Scientist: The target is a secreted Legionella endonuclease, possibly just one domain of it: MLRFVVMAWAMFMLNSCAAHDERYYRLNPPELIDVMKACPEKQPRHLSCDELKPVFAEVSQMAYQLQINPQRFGSRILSLQEELGKQQALLEQNPNQPQLAADIEKKQQQLAELLAIVRWLEAPEG

The starting design is a 71-residue minibinder: MSRKLKIRAVLFRIFKRMLRKNKGKNAESTLRFLMNMREDFLETSDDPEEIELLERMFREFMEVYDEVMRA

The predicted pose of the binder on its target:
């Protein structure tokens, strides 16, 4: 929704947001690849090419893992989903558990990152 | 559709695509994984509509499996 707020001007609408942090690139592998292809000649705005190198390495490793052992990758996804379901049920029973809520958010991010790899390698662009 | 089913749908789609792309490489281990995923869902779900959707996804995978293996 916010990505379409200003279509008439400003480069932020074309870039989705004003700031692209490490979390953003982990969830958007095609954009990370494009940025890394332009390194070092073209530096991204908020993170340097050197800061993105370890992110690129981790994303690339996950993509490689999906390609060489998709069944294990699928098992990681299913296991995270099952663990999240159990933790979410516990949080619903007693909502005043800030450590559990933080752990859930971390697992949701991990699951989202794995699904982003699947979407990237599933996409017809390749 | 429940989140549990949505994630399984994603896995059926990626495994179908990889089976075609790899020309059946690892076809038997892929089938074994999806059979186990199917059985686990059938044991843990009580929603007949979701069971039917999962069974359809498995049948669609099997159509691709047969196509790739016998083409």
């Amino acid at each position: 929704m916010l990505r379409f707020v200003v279509m008439a001007w400003a480069m932020f609408m074309l870039n989705s947001c004003a700031a692209h942090d490490e979390r953003y690139y982990r969830l958007n592998p095609p954009e990370l690849i494009d940025v890394m292809k332009a390194c070092p000649e073209k530096q991204p705005r908020h993170l340097s090419c050197d800061e993105l190198k370890p992110v690129f390495a981790e994303v690339s490793q996950m993509a490689y893992q999906l390609q060489i052992n998709p069944q294990r990758f699928g098992s990681r996804i299913l296991s995270l989903q099952e663990e999240l379901g159990k933790q979410q049920a516990l949080l619903e029973q007693n909502p005043n558990q800030p450590q559990l809520a933080a752990d859930i958010e971390k697992k949701q991010q991990q699951l989202a990152e794995l699904l982003a790899i699947v979407r990237w390698l599933e996409a017809p662009e390749g | 559709m429940s989140r549990k089913l949505k994630i399984r749908a994603v896995l059926f789609r990626i495994f179908k695509r990889m089976l075609r792309k790899n020309k059946g490489k690892n076809a038997e281990s892929t089938l074994r994984f999806l059979m186990n995923m199917r059985e686990d869902f059938l044991e843990t779900s009580d929603d007949p509509e979701e069971i039917e959707l999962l069974e359809r996804m498995f049948r669609e995978f099997m159509e691709v499996y047969d196509e790739v293996m016998r083409a």

How does it sit?

Colleague: All structures and binding effects here are inferred by computation, not observed. The binder's first helix lies across two target helices, touching Leu66, Pro70, Leu78 and Gln81 on one and Val118, Leu121 and Glu122 on the other. Its second helix adds Thr30, hydrogen-bonded to target Gln71, and Phe33 and Met37, which both reach target Leu78.

Scientist: Binder Ile7 rests against target Gln81. I'm worried Ile7His might wreck binding. Should I be?

Colleague: Yes, binding is predicted to worsen sharply, and no reliable bound arrangement emerges. A polar ring probably fits poorly where a branched hydrocarbon sat.

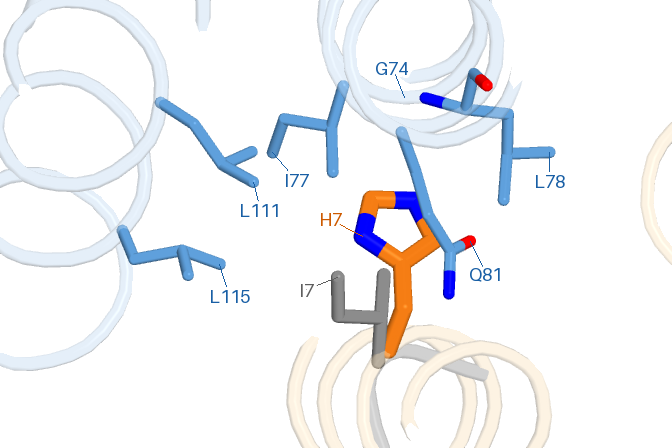
Ile7His, overlaid on the parent's pose near target Leu78, Gln81 and Leu115, with the old side chain gray, the new one orange and target residues blue. These views use one predicted model apiece and draw its polar contacts as dashes; the description keeps to bonds found in a majority of the models.

Scientist: Consider Arg8Ile, where the arginine lies on target Leu78. Does it raise, lower or preserve binding?

Colleague: It lowers predicted binding greatly, again leaving the placement uncertain. Arginine offers a long nonpolar stem with a polar tip, and isoleucine may lack the reach this spot needs.

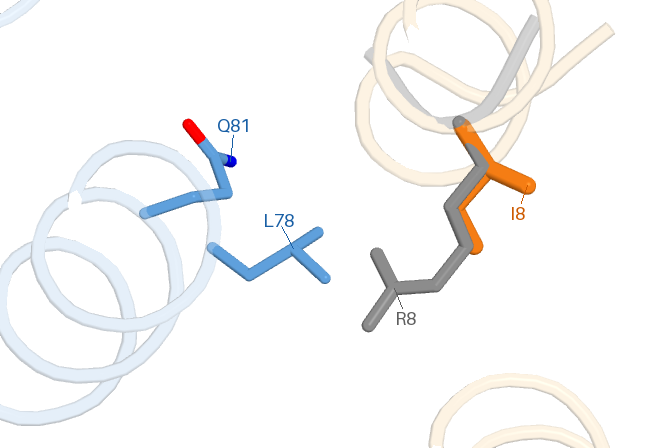
Arg8Ile beside target Leu78 and Gln81.

Scientist: Binder Met18 touches target Leu66, Gln67 and Pro70. Is Met18Leu something I'd regret ordering?

Colleague: No, predicted binding improves greatly, and this mutant becomes the parent sequence. Leu18 keeps only Pro70, while binder Arg13 now packs against target Glu122. The contacts don't readily explain such a gain, though leucine's lower flexibility may help.

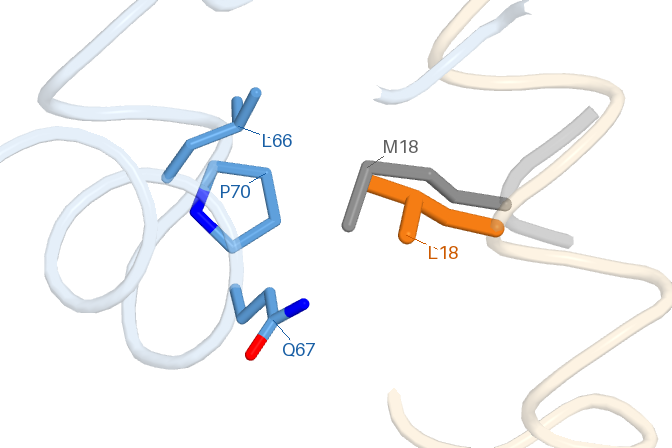
Met18Leu near target Leu66, Gln67 and Pro70.

Scientist: I need a binder at least as good as the parent sequence. Does Ile14Ala clear that bar? The isoleucine sits among target Leu66, Val118, Leu121 and Glu122.

Colleague: No, it is predicted to fall short. Alanine only grazes Val118 and Glu122. Binder Val10 gains target Arg119, but Lys4 loses Gln81. The small side chain probably leaves a hydrophobic hollow unfilled.

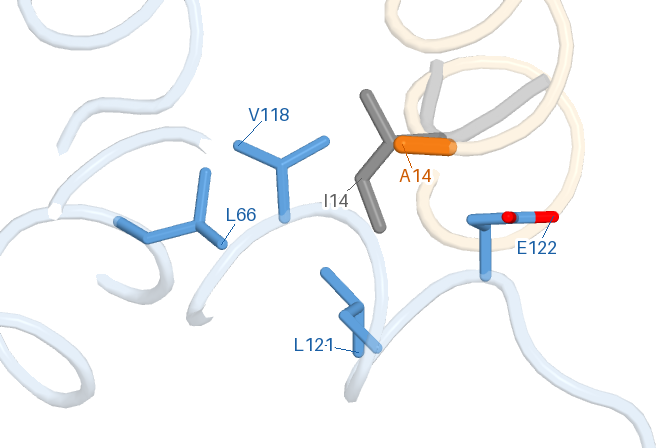
Ile14Ala among target Leu66, Val118, Leu121 and Glu122.

Scientist: Binder Ser29 brushes target Gln71, and Leu53, in the third helix, has no lasting target contact. Should I worry about Ser29Ala/Leu53Glu?

Colleague: No, it is expected to enhance binding, and both edits join the parent sequence. Ala29 settles against Gln71, while Glu53 stays out of the interface. Alanine favors helices and may pack better, but either edit could be responsible.

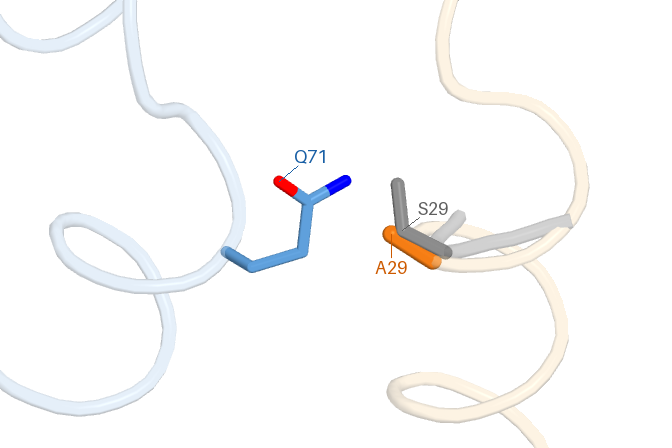
Ser29Ala beside target Gln71.

Scientist: Consider Asn26Glu, at a binder loop residue that just skims target Gln71. What happens to binding?

Colleague: It is preserved in the prediction, so the parent sequence stays. Glutamate remains just as peripheral, which may be why its charge is tolerated. Binder Leu11 loses target Gly74 at no evident cost.

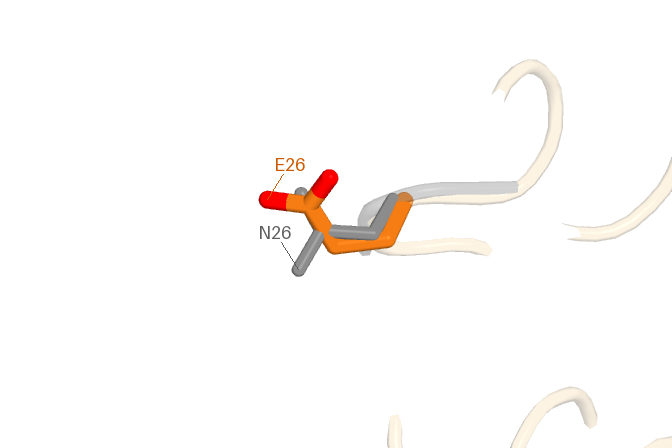
Asn26Glu, with no target residue near enough to be drawn.

Scientist: Would I regret ordering Leu18Ala/Asn26Asp? The leucine rests on target Pro70, and the asparagine hardly reaches Gln71.

Colleague: Probably; predicted binding gets much worse, with no dependable pose. Removing the hydrophobic cover over Pro70 is a plausible cause, but the aspartate could contribute too.

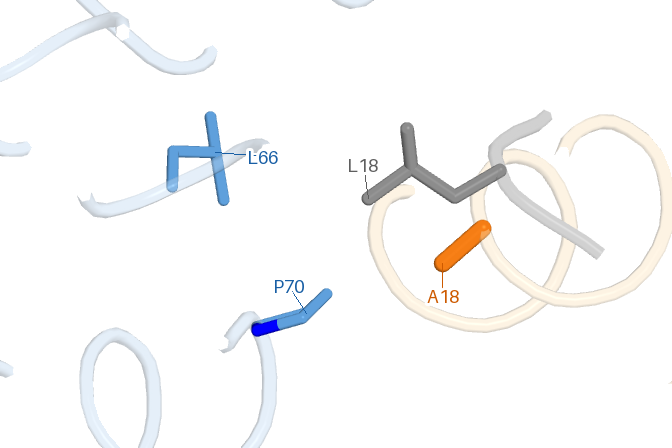
Leu18Ala near target Leu66 and Pro70.

Scientist: Take Ile14Ala again, with the isoleucine still touching target Leu66, Val118, Leu121 and Glu122. Does it measure up to the current parent sequence?

Colleague: No, this time it is predicted to fall far short. Alanine again only grazes Val118 and Glu122. Binder Val10, Leu11 and Leu18 gain contacts along that target helix, while Phe15 and Thr30 let go of target Gln71. The binder may be shifting toward the vacancy at the expense of its other edge.

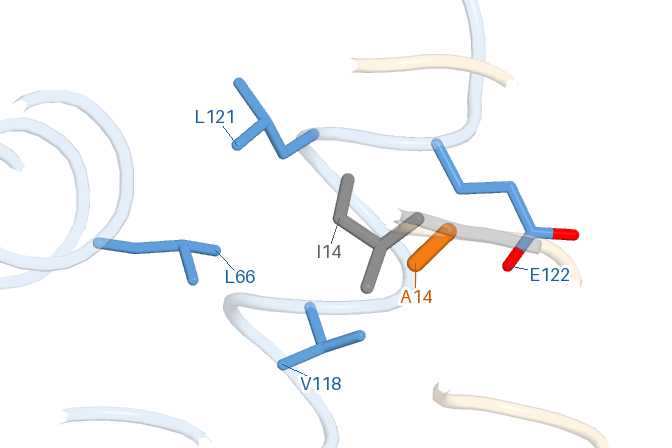
Ile14Ala in the updated parent sequence, with target Leu66, Val118, Leu121 and Glu122.

Scientist: Binder Lys4 leans on target Gln81, and Leu11 on Gly74 and Leu78. Might Lys4Gly/Leu11Ile wreck binding?

Colleague: Yes, a large drop is predicted. Gly4 scarcely meets Gln81, and Ile11 keeps only Leu78. Binder Arg8 loses a hydrogen bond to Gln81, and Phe15 and Ala29 come off Gln71. Glycine may loosen the helix, or isoleucine's branching near the backbone may spoil the fit; this mutant can't separate them.

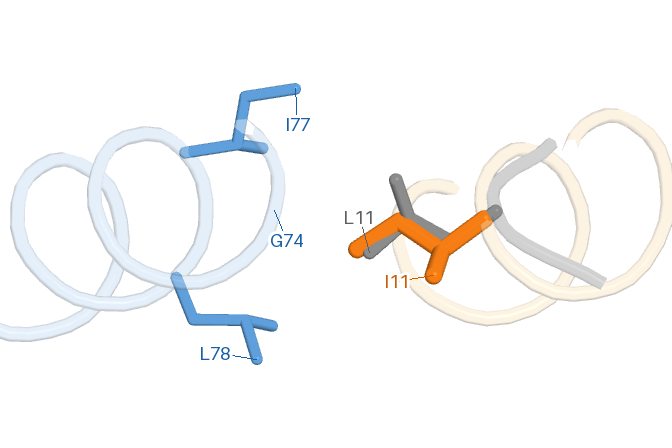
Leu11Ile near target Gly74, Ile77 and Leu78.

Scientist: Consider Leu18Lys, replacing the leucine on target Pro70. Does binding rise, fall or hold?

Colleague: It falls steeply in the prediction. Lysine still reaches Pro70, but binder Ile14 loses target Leu121 and Ala29 loses Gln71. A charged tip is probably unwelcome on this largely nonpolar patch.

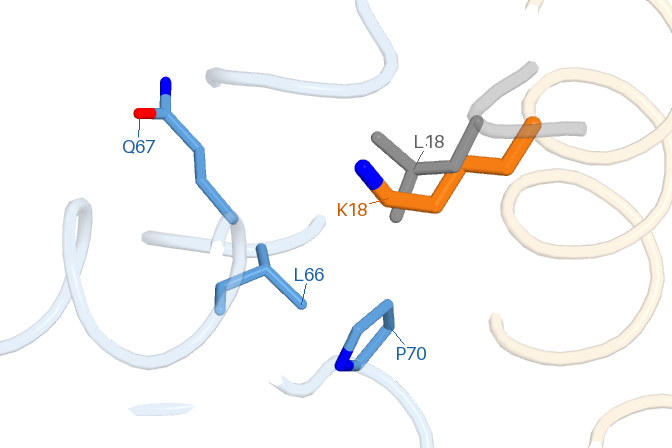
Leu18Lys near target Leu66, Gln67 and Pro70.

Scientist: Binder Arg17 hydrogen-bonds to the backbone of target Leu121, lies against Glu122 and forms a salt bridge with Glu125. Is Arg17Val an order I'd regret?

Colleague: Not really; predicted binding is about unchanged, though the edit isn't carried forward. Valine makes only glancing contact with Leu121 and Glu122. Polar bonds at an interface's rim compete with water, so the arginine's may have been worth little.

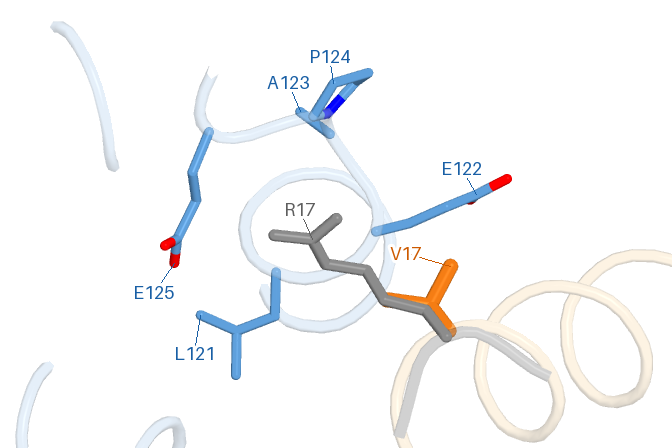
Arg17Val beside the target stretch from Leu121 to Glu125.

Scientist: Binder Val10 touches target Val118. Is Val10Leu at least as good as the parent sequence?

Colleague: Yes, it is predicted to surpass it, and becomes the new parent sequence. Leucine keeps Val118 and extends to Arg119 and Glu122. It probably covers the nonpolar stems of those charged residues, and it also suits a helix better than valine.

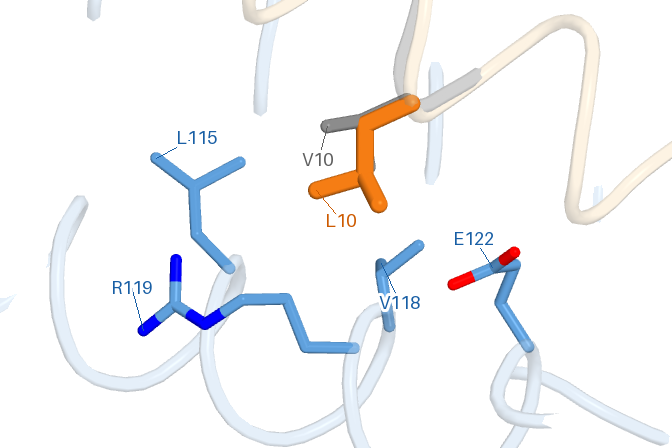
Val10Leu near target Leu115, Val118, Arg119 and Glu122.

Scientist: Binder Asn26 skims target Gln71, and Met37 lies on Leu78. Should Asn26Asp/Met37Phe worry me?

Colleague: Yes, binding is expected to be much weaker. Asp26 stays marginal and Phe37 still meets Leu78, but binder Phe33 loses Leu78 and Arg8 loses its hydrogen bond to Gln81. The rigid ring may crowd its neighbors. Still, Asn26Asp appears in an earlier weakened mutant and is never tested alone, so it could share the blame.

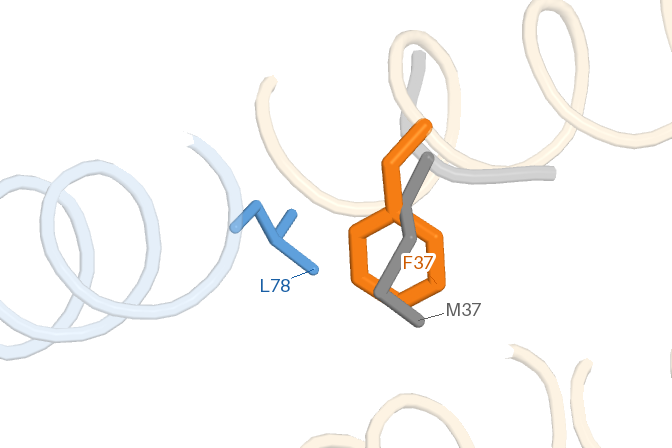
Met37Phe beside target Leu78.

Scientist: Consider Ile14Asn, at the isoleucine amid target Leu66, Val118, Leu121 and Glu122. Which way does binding go?

Colleague: Far down, by prediction. Asparagine keeps Val118 and Glu122, even hydrogen-bonding to the glutamate's side chain and backbone, and binder Arg17 bonds to that backbone too. But it misses both leucines, while binder Lys4 loses Gln81 and Leu10 loses Glu122. Together with the alanine results, this suggests a need for hydrophobic bulk that hydrogen bonds can't replace.

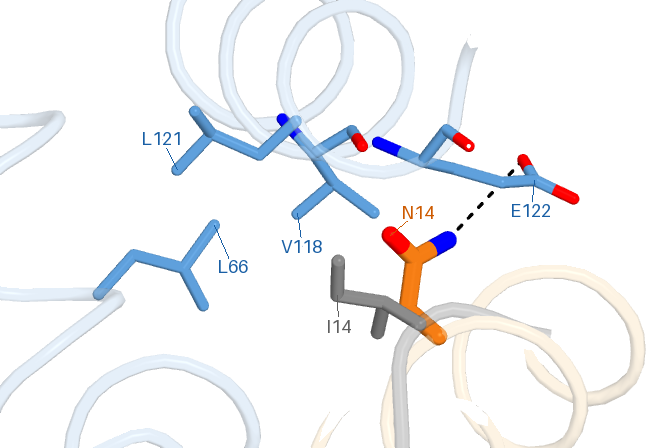
Ile14Asn among target Leu66, Val118, Leu121 and Glu122.

Scientist: Binder Lys4 contacts target Gln81, and Phe15 covers Pro70 and Gln71. Would I regret Lys4Met/Phe15Gln?

Colleague: Probably; computed binding gets worse. Met4 hardly reaches Gln81. Gln15 keeps Pro70 and hydrogen-bonds to its backbone, but gives up Gln71. Binder Leu11 gains target Ile77, and Leu18 gains Leu66. The cost could come from polarity at position 15, the missing lysine, or both.

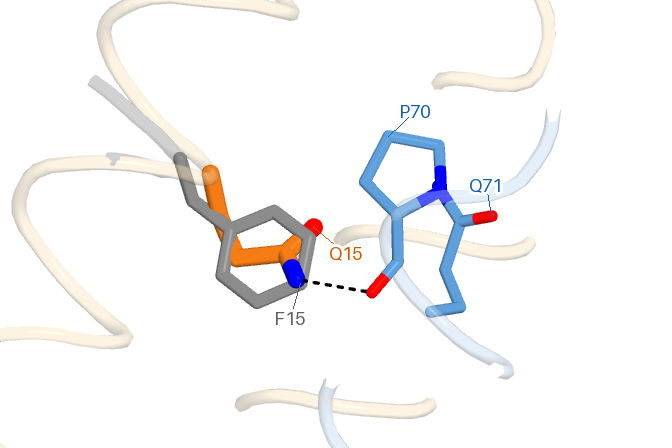
Phe15Gln beside target Pro70 and Gln71.

Scientist: Binder Arg3 lightly brushes target Gln81, Leu111 and Leu115. Does Arg3Met clear the bar set by the parent sequence?

Colleague: Yes, it is predicted to match it, without replacing it. Methionine retains just a faint touch on Gln81, so this position probably contributes little with either residue.

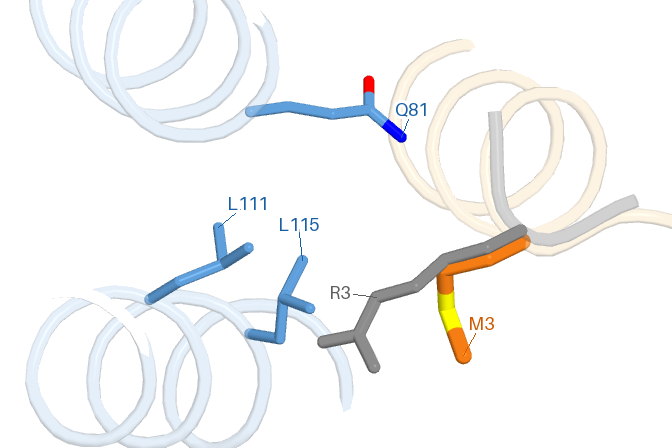
Arg3Met near target Gln81, Leu111 and Leu115.

Scientist: Binder Ile7 now sits against target Gln81 and Leu115. I'm worried about Ile7Tyr. Should I be?

Colleague: Yes, predicted binding worsens greatly. Tyrosine keeps those neighbors and adds Leu111, yet binder Lys4 and Arg8 lose Gln81, and Ile14 loses Leu66. As with histidine, a ring seems the wrong shape, and this one may prop the helix away from the target.

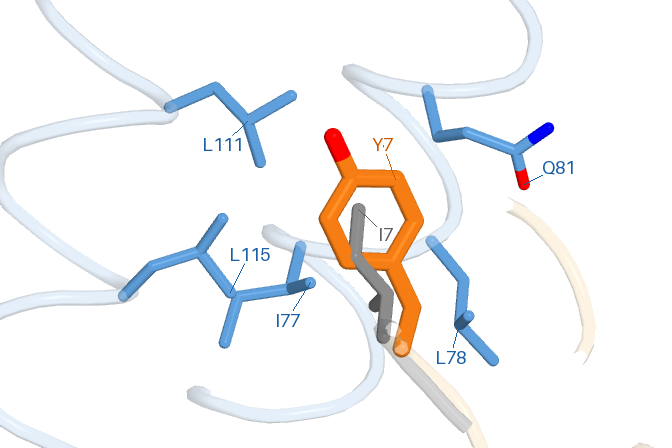
Ile7Tyr near target Leu78, Gln81, Leu111 and Leu115.

Scientist: Consider Phe15Met, replacing the ring over target Pro70 and Gln71. Does it raise, lower or preserve binding?

Colleague: It preserves predicted binding, and the parent sequence stands. Methionine holds Pro70 but not Gln71, suggesting that nonpolar cover of the proline matters more than an aromatic ring.

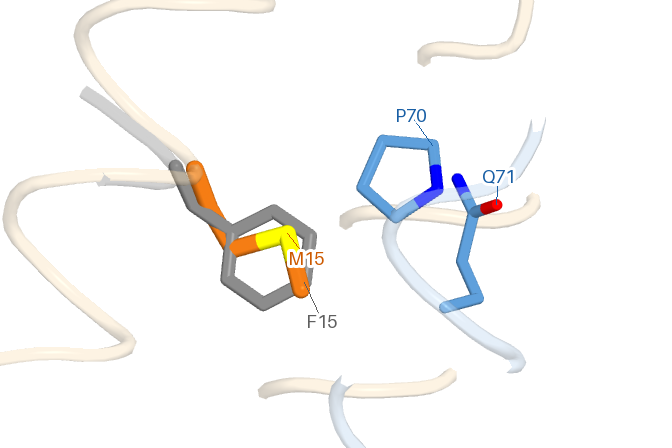
Phe15Met beside target Pro70 and Gln71.

Scientist: Which design is best overall?

Colleague: The one carrying Val10Leu/Met18Leu/Ser29Ala/Leu53Glu: MSRKLKIRALLFRIFKRLLRKNKGKNAEATLRFLMNMREDFLETSDDPEEIEELERMFREFMEVYDEVMRA

It is predicted to bind far better than the starting design, with a confidently modelled interface.

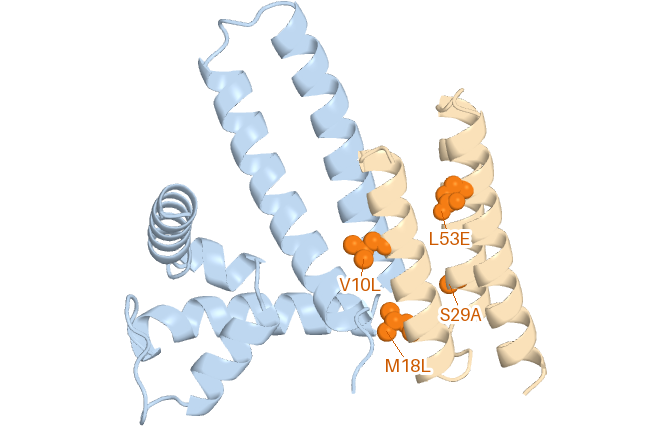
The whole final complex, with the target pale blue, the binder pale orange and side chains that differ from the start as orange spheres.

Scientist: So what does this target want from a binder?

Colleague: The predictions favor a well-fitted aliphatic stripe along the binder's first helix: Ile7 against target Gln81 and Leu115, Leu10 over Val118, Ile14 among Leu66, Val118 and Leu121, and Leu18 on Pro70. Position 15 takes phenylalanine or methionine, and Arg8 is best kept, spanning target Leu78 and Gln81.

Binder Lys4, Leu11 and Met37 look worth retaining, and Ala29 and Glu53 helped as a pair, but all that evidence comes from combined edits. Arg13, Thr30 and Phe33 contact the target but were never varied. At the rim, positions 3, 17 and 26 tolerate methionine, valine and glutamate, respectively.

The predictions argue against rings at position 7, isoleucine at 8, small or polar residues at 14, and lysine at 18. They favor a snug hydrophobic fit over extra contacts or hydrogen bonds that disturb the rest of the interface.